# Reading the binding surface of antitoxin PezA

How does an antibody grip a surface where acids, bases and hydrocarbon sit side by side? Charged groups are comfortable in water, and a binder that covers them must offer something in return. The bacterial antitoxin PezA poses this problem across its helices and loops.

Target: MLSKELFGQRIRELRLARKETQPVLAELLGVGKSQISEMENGNHTTSAERIVLLCEHYKVSADYLLGLTDDPRPRRIKEG

Starting antibody Fv: VH: EVKLVESGGGLVKPGGSLKLSCTASGIKIHNNRMSWVRQIPEKRLEWVASISTKSSIYYPDSVKGRFTISRDNVRNILYLQMSSLRSEDTALYYCARINFRFYWGQGTLVTVSS VL: DIVMTQAAFSNPVTLGTSASISCRSTKSIGESIFFGNVYWYLQKPGQSPQLLIYQDPPGLSGVPDRFSSSGSGTDFTLRISRVEAEDVGVYYCAQNGDKQQTFGGGTKLEIK

Folding the sequences together gives this model.
């Protein structure tokens, strides 16, 4: 079961570790600052497209954001 | 700000039991991978238990079967139940949060002595 | 199981100069799909261990710029530029796998 609380906590911690403000993240995702605040407080998640943007920006796995693992490091995809 | 405070240490005889507590503020224990790590005086750090956000529990062979990690999510307390204690379990026990930002408590001393 | 090995003492250094602390693992840590699984902790006298540096993602370190880490495979180094008196303590390397954590034996930083 997806935990909105865990999702929000992980996004907030990643943003603060980068010393980013909520408006900076809002611009990245194309949403309002209030939507970032709601997401970080565990009231809502976000779209799959925005999850990809978050993973690319913070260089973490989607599994970490979705609460499927405690390891934020992305998995290497075999290329050949 | 994150604060972890360990308690419950003390003097216990070999073969005895002791339950350690770690009270957390600034984080929710169930949303974090949590560990107990011990330090034998003037020696290296040794991990002794961890619990994941999915409630997966791990122990090294040195304590497996004798130590049990658990948590009370409502009270936000992490526990370490220790039984069949040996003299080599004498150490300062730290509660720790494992992630890209680690937090450690001040430790609680456990002494196992006749 | 991965064993992390450190020398017990660094070469003594003069304040304001650089120090290097080495750590070696028995198995390659970089063979996972993750970069740099080695973490460095400082334990100052009478204090709990404190995280100094952990592997990426970039920008997740909250440590002063004079601390840096490098290495891959089985050999890892913590470099401290412009050593200050407050840097005195024992430096531990560690690896945090999914199922276990292991720590090096610690290296005491000595200042002349």
């Amino acid at each position: 079961m997806l935990s909105k609380e865990l999702f929000g906590q992980r996004i907030r911690e990643l943003r603060l570790a980068r010393k980013e403000t909520q408006p900076v993240l809002a611009e990245l995702l194309g949403v309002g600052k209030s939507q970032i605040s709601e997401m970080e407080n565990g009231n809502h998640t976000t779209s799959a497209e925005r999850i990809v943007l978050l993973c690319e920006h913070y260089k973490v796995s989607a599994d970490y954001l979705l609460g499927l693992t405690d390891d934020p490091r992305p998995r290497r995809i075999k290329e050949g | 700000e994150v604060k972890l405070v360990e308690s419950g240490g003390g003097l216990v005889k070999p073969g005895g039991s002791l339950k350690l507590s770690c009270t957390a503020s600034g984080i929710k224990i169930h949303n974090n991978r949590m560990s107990w790590v011990r330090q034998i005086p003037e020696k290296r750090l040794e991990w002794v238990a961890s619990i994941s956000t999915k409630s997966s529990i791990y122990y090294p062979d040195s304590v497996k079967g004798r130590f049990t990690i658990s948590r009370d999510n409502v009270r936000n307390i992490l526990y370490l139940q220790m039984s069949s204690l040996r003299s080599e379990d004498t150490a300062l026990y730290y509660c720790a949060r494992i992630n890209f930002r680690f937090y450690w408590g001040q430790g609680t001393l456990v002494t196992v002595s006749s | 199981d991965i064993v992390m090995t450190q020398a017990a003492f660094s070469n003594p250094v003069t304040l304001g100069t650089s120090a290097s602390i080495s750590c070696r693992s028995t198995k390659s840590i970089g063979e996972s799909i993750f970069f740099g699984n080695v973490y460095w902790y400082l334990q100052k006298p009478g204090q709990s261990p404190q995280l100094l540096i952990y592997q990426d993602p970039p920008g997740l370190s909250g440590v002063p710029d004079r601390f840096s880490s490098s290495g891959s495979g089985t050999d890892f180094t913590l470099r401290i530029s412009r050593v200050e008196a407050e840097d005195v303590g024992v430096y531990y390397c560690a690896q945090n796998g999914d199922k276990q954590q292991t720590f090096g034996g610690g290296t005491k930083l000595e200042i002349k």

Binder residues are marked HC (heavy chain) or LC (light chain), and unmarked residues are the target's. Numbering runs sequentially along each chain. All structures and outcomes here are computed predictions about the interface, not measurements.

## The helix edge and its surroundings

Q: Does HC Asn32→Asp with LC Ile33→Phe improve binding? The asparagine hydrogen-bonds to Gln9; the isoleucine has no steady partner.

A: No, the prediction is a regression, with no reliable bound arrangement. Losing the amide's hydrogen-bond donor may matter, but this step cannot separate the replacements.

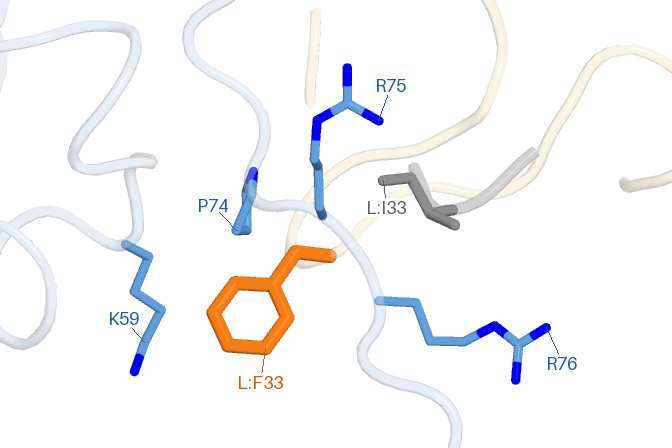
LC Ile33→Phe, laid onto the earlier pose near Lys59, Pro74, Arg75 and Arg76, with the old side chain gray, the new orange and target residues blue. Throughout, dashed lines are the polar contacts of just the one model drawn; the discussion ignores those that don't recur across predictions.

Q: HC Asn31 hydrogen-bonds to Glu5, rests against Leu6 and makes a backbone hydrogen bond with Gln9. If our budget covers only improvements, does HC Asn31→Val qualify?

A: It doesn't; predicted binding goes down, and the binder's placement becomes uncertain. Valine branches right beside the backbone, which may fit poorly against this helix.

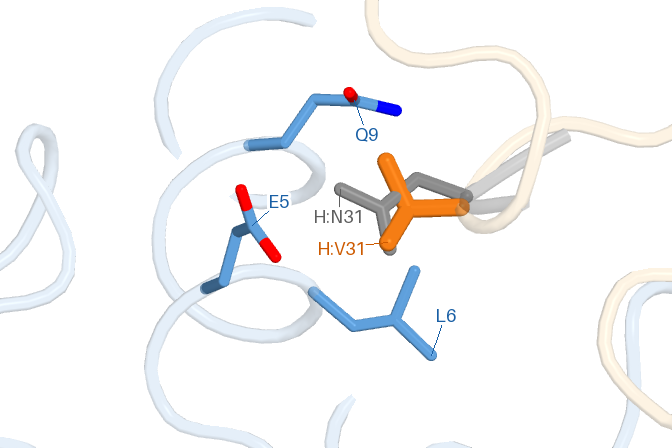
HC Asn31→Val beside Glu5, Leu6 and Gln9.

Q: How do HC Lys28→Arg and LC Asp98→Asn affect the bound state? The lysine lies against Glu5 in a salt bridge; the aspartate sits near similarly charged Asp71.

A: The modelled bound state is destabilised. No dependable structure emerges, so contacts cannot explain why.

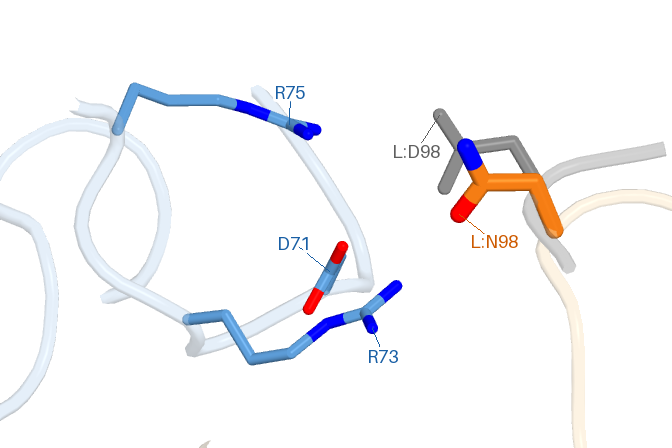
LC Asp98→Asn beside Asp71, Arg73 and Arg75.

Q: Can we order HC Asn31→Gln without losing binding, given that asparagine's contacts with Glu5, Leu6 and Gln9?

A: No, binding is expected to drop, and the pose is unresolved. Glutamine keeps the amide but adds a carbon, suggesting that reach matters.

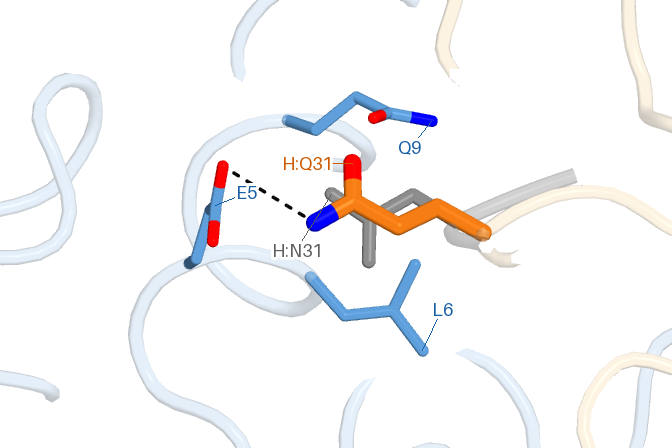
HC Asn31→Gln beside Glu5, Leu6 and Gln9.

## The acidic loop and the centre

Q: Does HC Arg33→Ala with HC Lys54→His represent an improvement? The arginine leans on Asp70, and the lysine grazes Gly67.

A: No; predicted binding is neither better nor worse. Alanine still meets Asp70, while histidine touches Leu68 and hydrogen-bonds to the Gly67 backbone. HC Asn99 loses its bond to Tyr64, perhaps cancelling those gains.

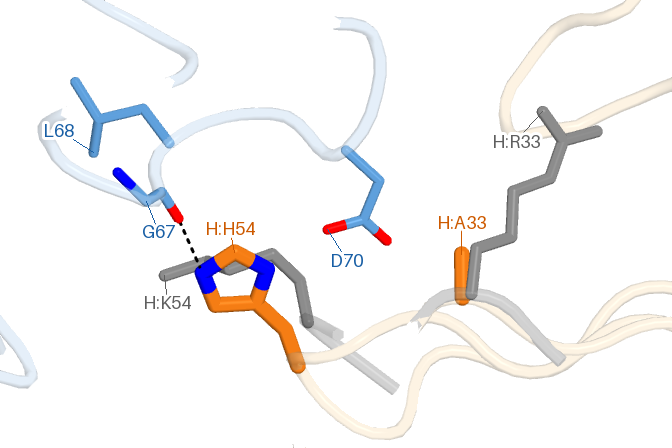
HC Lys54→His and HC Arg33→Ala beside Gly67, Leu68 and Asp70.

Q: HC Phe100 lies against Glu13 and Leu14. Does HC Phe100→Asn earn a place in our budget?

A: It doesn't; computed binding falls, leaving no trustworthy pose. A small amide probably cannot cover the helix as the ring does.

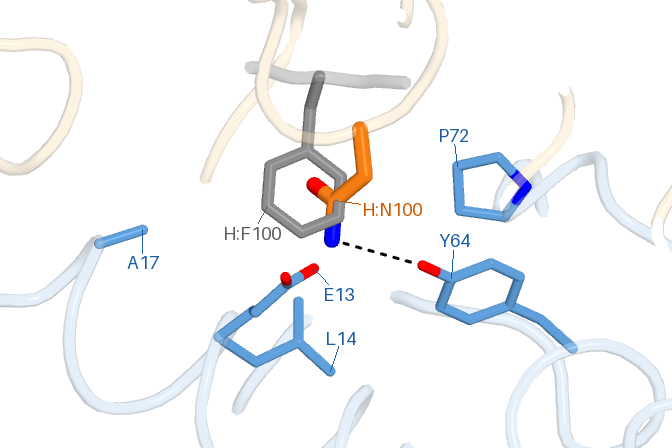
HC Phe100→Asn among Glu13, Leu14, Ala17, Tyr64 and Pro72.

Q: What do HC Asn99→Trp and LC Pro57→Tyr do to the bound state? The asparagine hydrogen-bonds to Tyr64; the proline makes no consistent contact.

A: They are predicted to stabilise it, and both enter the best design so far. The binder shifts, with tryptophan against Asp70, Asp71 and Pro72, and tyrosine against Leu14. LC Asn96 gains a backbone hydrogen bond with Arg73, LC Asp98 escapes Asp71, and HC Lys28 loses its packing against Glu5. Broader aromatic coverage plausibly helps, though neither replacement can claim the credit alone.

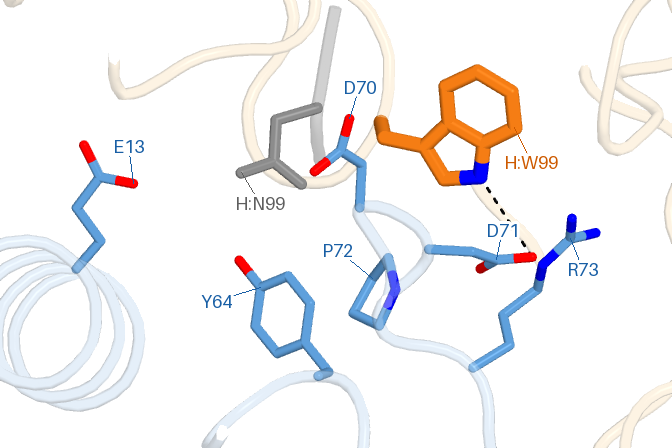
HC Asn99→Trp among Glu13, Tyr64, Asp70, Asp71, Pro72 and Arg73.

## The Leu6 patch and the light-chain flank

Q: HC Asn31 now touches Leu6 and Gln9, hydrogen-bonding to the latter. Can we safely order HC Asn31→Gly?

A: No, predicted binding drops sharply, with no settled placement. Removing the side chain probably sacrifices packing and loosens the loop.

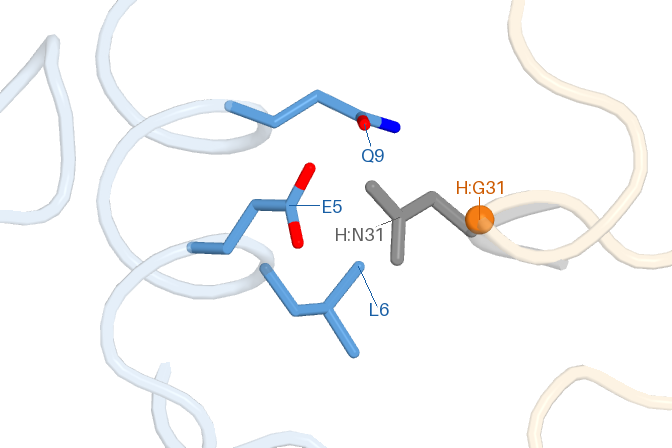
HC Asn31→Gly beside Glu5, Leu6 and Gln9.

Q: Does HC Asn31→Leu improve on that same asparagine at Leu6 and Gln9?

A: Yes, it is a predicted improvement, and it is carried forward. Leucine presses against Glu5 and Leu6 and keeps the backbone bond with Gln9, although HC His30 loses its bond to Glu5. Leucine branches where asparagine does, so it may offer a similar shape with a better hydrophobic match to Leu6.

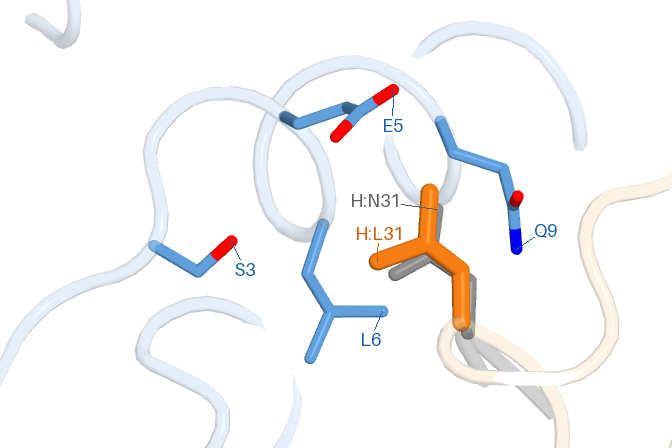
HC Asn31→Leu beside Ser3, Glu5, Leu6 and Gln9.

Q: Does LC Glu31→Tyr with LC Phe34→Asp qualify for our budget? The glutamate brushes Ile77, and the phenylalanine rests on Lys59.

A: It doesn't; modelled binding is flat. Tyrosine finds no lasting partner and aspartate only skims Arg76, suggesting that these side chains contribute little in this pose.

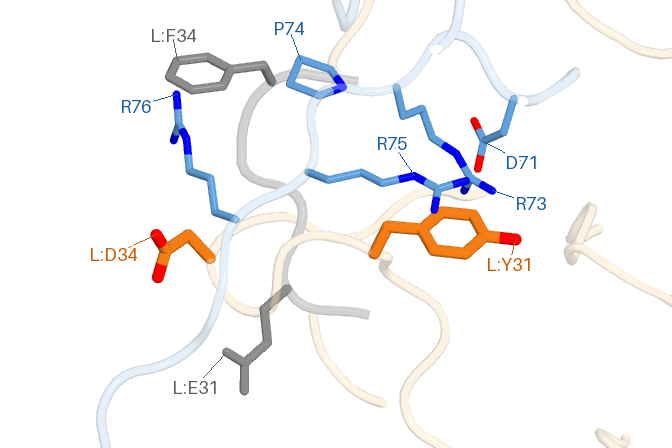
LC Phe34→Asp and LC Glu31→Tyr near Asp71 and Arg73 through Arg76, with the old binder laid onto the new pose.

Q: How does the bound state respond to HC Leu31→Phe with LC Ile29→Pro? The leucine contacts Glu5, Leu6 and Gln9; the isoleucine just reaches Arg73.

A: It is destabilised in the prediction. Phenylalanine covers the same residues but loses the backbone bond with Gln9. Elsewhere, HC Lys54 gains a bond to the Gly67 backbone and HC Arg101 meets Ala17. The ring may be too bulky, or proline may distort its own loop.

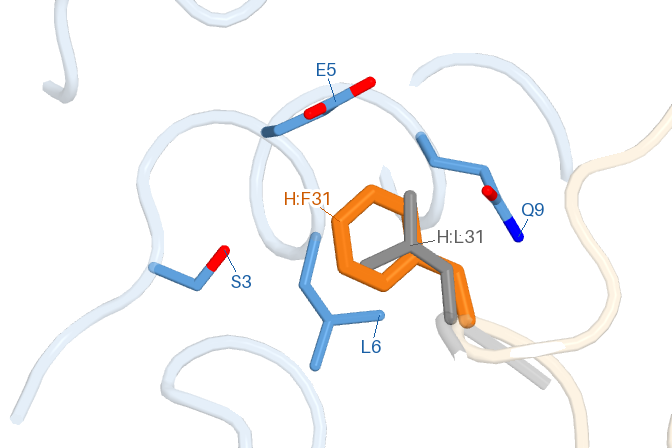
HC Leu31→Phe beside Ser3, Glu5, Leu6 and Gln9.

Q: Can we order HC Leu31→Ala without worry, replacing the side chain that meets Glu5 and Leu6?

A: No, a large loss of binding is predicted, and no convincing pose remains. Like glycine, alanine seems too small to cover this patch.

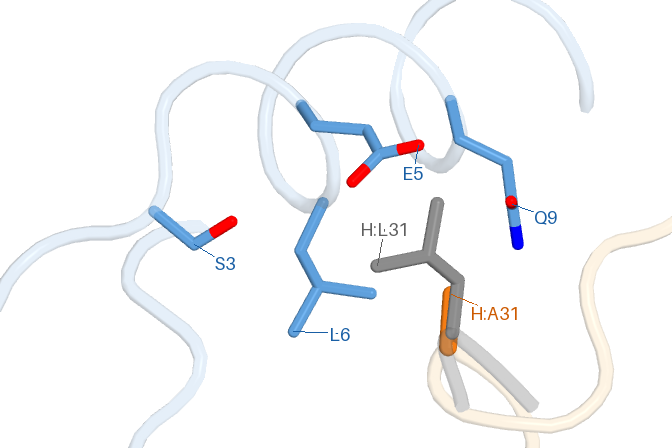
HC Leu31→Ala beside Ser3, Glu5, Leu6 and Gln9.

Q: Is LC Tyr57→Phe with LC Gly59→Tyr an improvement? The existing tyrosine now sits against Ala17, while the glycine lightly touches Ala17 and Lys19.

A: No; computed binding is about the same. Phenylalanine meets Val60, Pro72 and Arg73. The new tyrosine lies on Ala17 and Arg18 and hydrogen-bonds to the Tyr58 backbone. These contacts do not explain the absence of a gain.

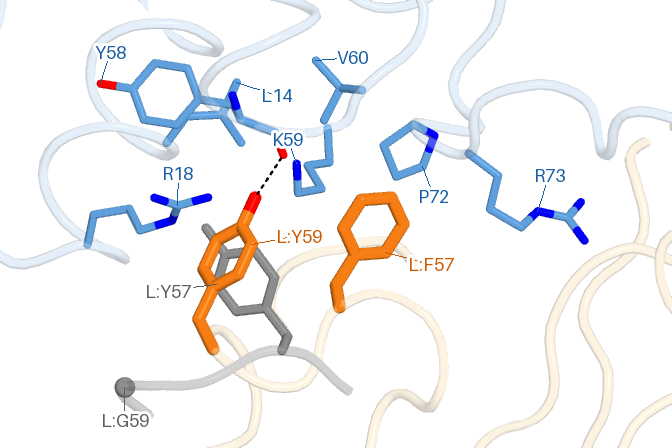
LC Tyr57→Phe and LC Gly59→Tyr among Arg18, Tyr58, Val60, Pro72 and Arg73.

## The centre and the arginine-rich loop

Q: Does HC Phe100→Lys, replacing the ring against Glu13 and Leu14, merit our budget?

A: It doesn't; predicted binding declines. Lysine forms a salt bridge with Glu13 but approaches positive Arg10. The pose shifts: HC His30 bonds to Glu5, LC Tyr57 meets Pro72, and LC Gly36 takes over from LC Asn96 in bonding to Arg73. Repulsion and lost ring packing probably outweigh the gains.

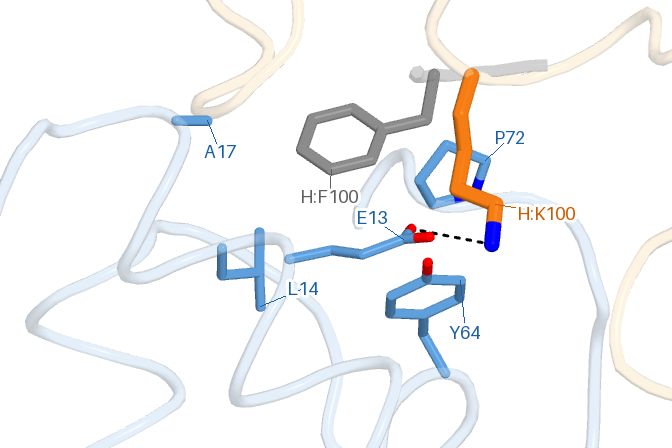
HC Phe100→Lys among Glu13, Leu14, Ala17, Tyr64 and Pro72.

Q: How would you characterise the effect of HC Ser52→Glu with HC Phe100→Tyr? The serine grazes Asp70; the ring covers Glu13 and Leu14.

A: The modelled bound state is essentially unaltered in stability. Tyrosine preserves the ring's contacts. Glutamate brings negative charge near Asp70, possibly offset by a new hydrogen bond from HC Lys54 to the Leu68 backbone.

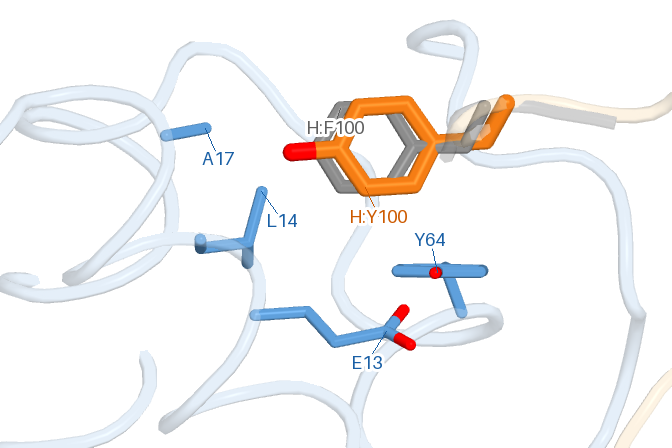
HC Phe100→Tyr among Glu13, Leu14, Ala17 and Tyr64.

Q: LC Ile33 has no steady hold on the target. Can we order LC Ile33→Tyr without fear of losing binding?

A: Yes, binding is predicted to improve greatly, and the replacement is kept. Tyrosine lies against Arg73 and Arg75, hydrogen-bonds to Arg75 and makes a backbone hydrogen bond with Arg76. HC Trp99 trades Asp71 for Arg73, HC Phe100 trades Glu13 for Val60, and HC Arg97 settles against Glu13. The likely benefit is that an aromatic face suits arginine's flat, positive group, while a hydroxyl can accept its hydrogen bonds.

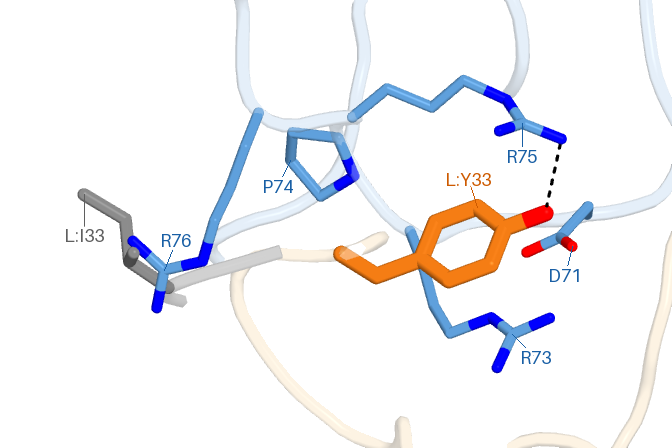
LC Ile33→Tyr near Asp71 and Arg73 through Arg76, with the old binder laid onto the new pose.

## The whole interface

The best design overall carries HC Asn31→Leu, HC Asn99→Trp, LC Ile33→Tyr and LC Pro57→Tyr. Its predicted binding is far better than the starting design's, with moderate confidence in the interface.

Final design: VH: EVKLVESGGGLVKPGGSLKLSCTASGIKIHLNRMSWVRQIPEKRLEWVASISTKSSIYYPDSVKGRFTISRDNVRNILYLQMSSLRSEDTALYYCARIWFRFYWGQGTLVTVSS VL: DIVMTQAAFSNPVTLGTSASISCRSTKSIGESYFFGNVYWYLQKPGQSPQLLIYQDYPGLSGVPDRFSSSGSGTDFTLRISRVEAEDVGVYYCAQNGDKQQTFGGGTKLEIK

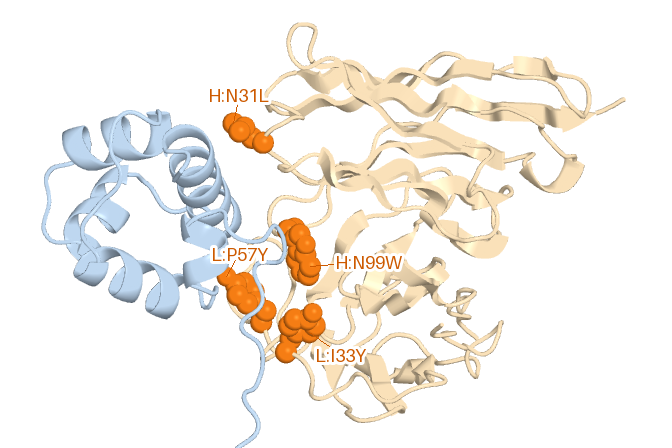
The final complex, with target pale blue, binder pale orange and side chains that differ from the start as orange spheres.

Against PezA, the predictions favor a medium-sized hydrophobic side chain at HC position 31, with leucine covering Leu6 and preserving the backbone bond with Gln9. They favor an aromatic ring at HC position 100 beside Leu14, and tyrosine at LC position 33 against the arginine-rich loop. HC Trp99 and LC Tyr57 are supported only as a pair.

Polar contacts surround this packing in the final model, though none is tested alone: HC Lys28 pairs with Glu5, HC Asn32 with Gln9, HC Thr53 with Asp70, and HC Arg97 and HC Arg101 with Glu13.

At HC position 31, the predictions argue strongly against glycine and alanine, also against valine and glutamine, and possibly against phenylalanine. At HC position 100, they discourage trading the ring for a small amide or a positive charge, even one that makes a salt bridge.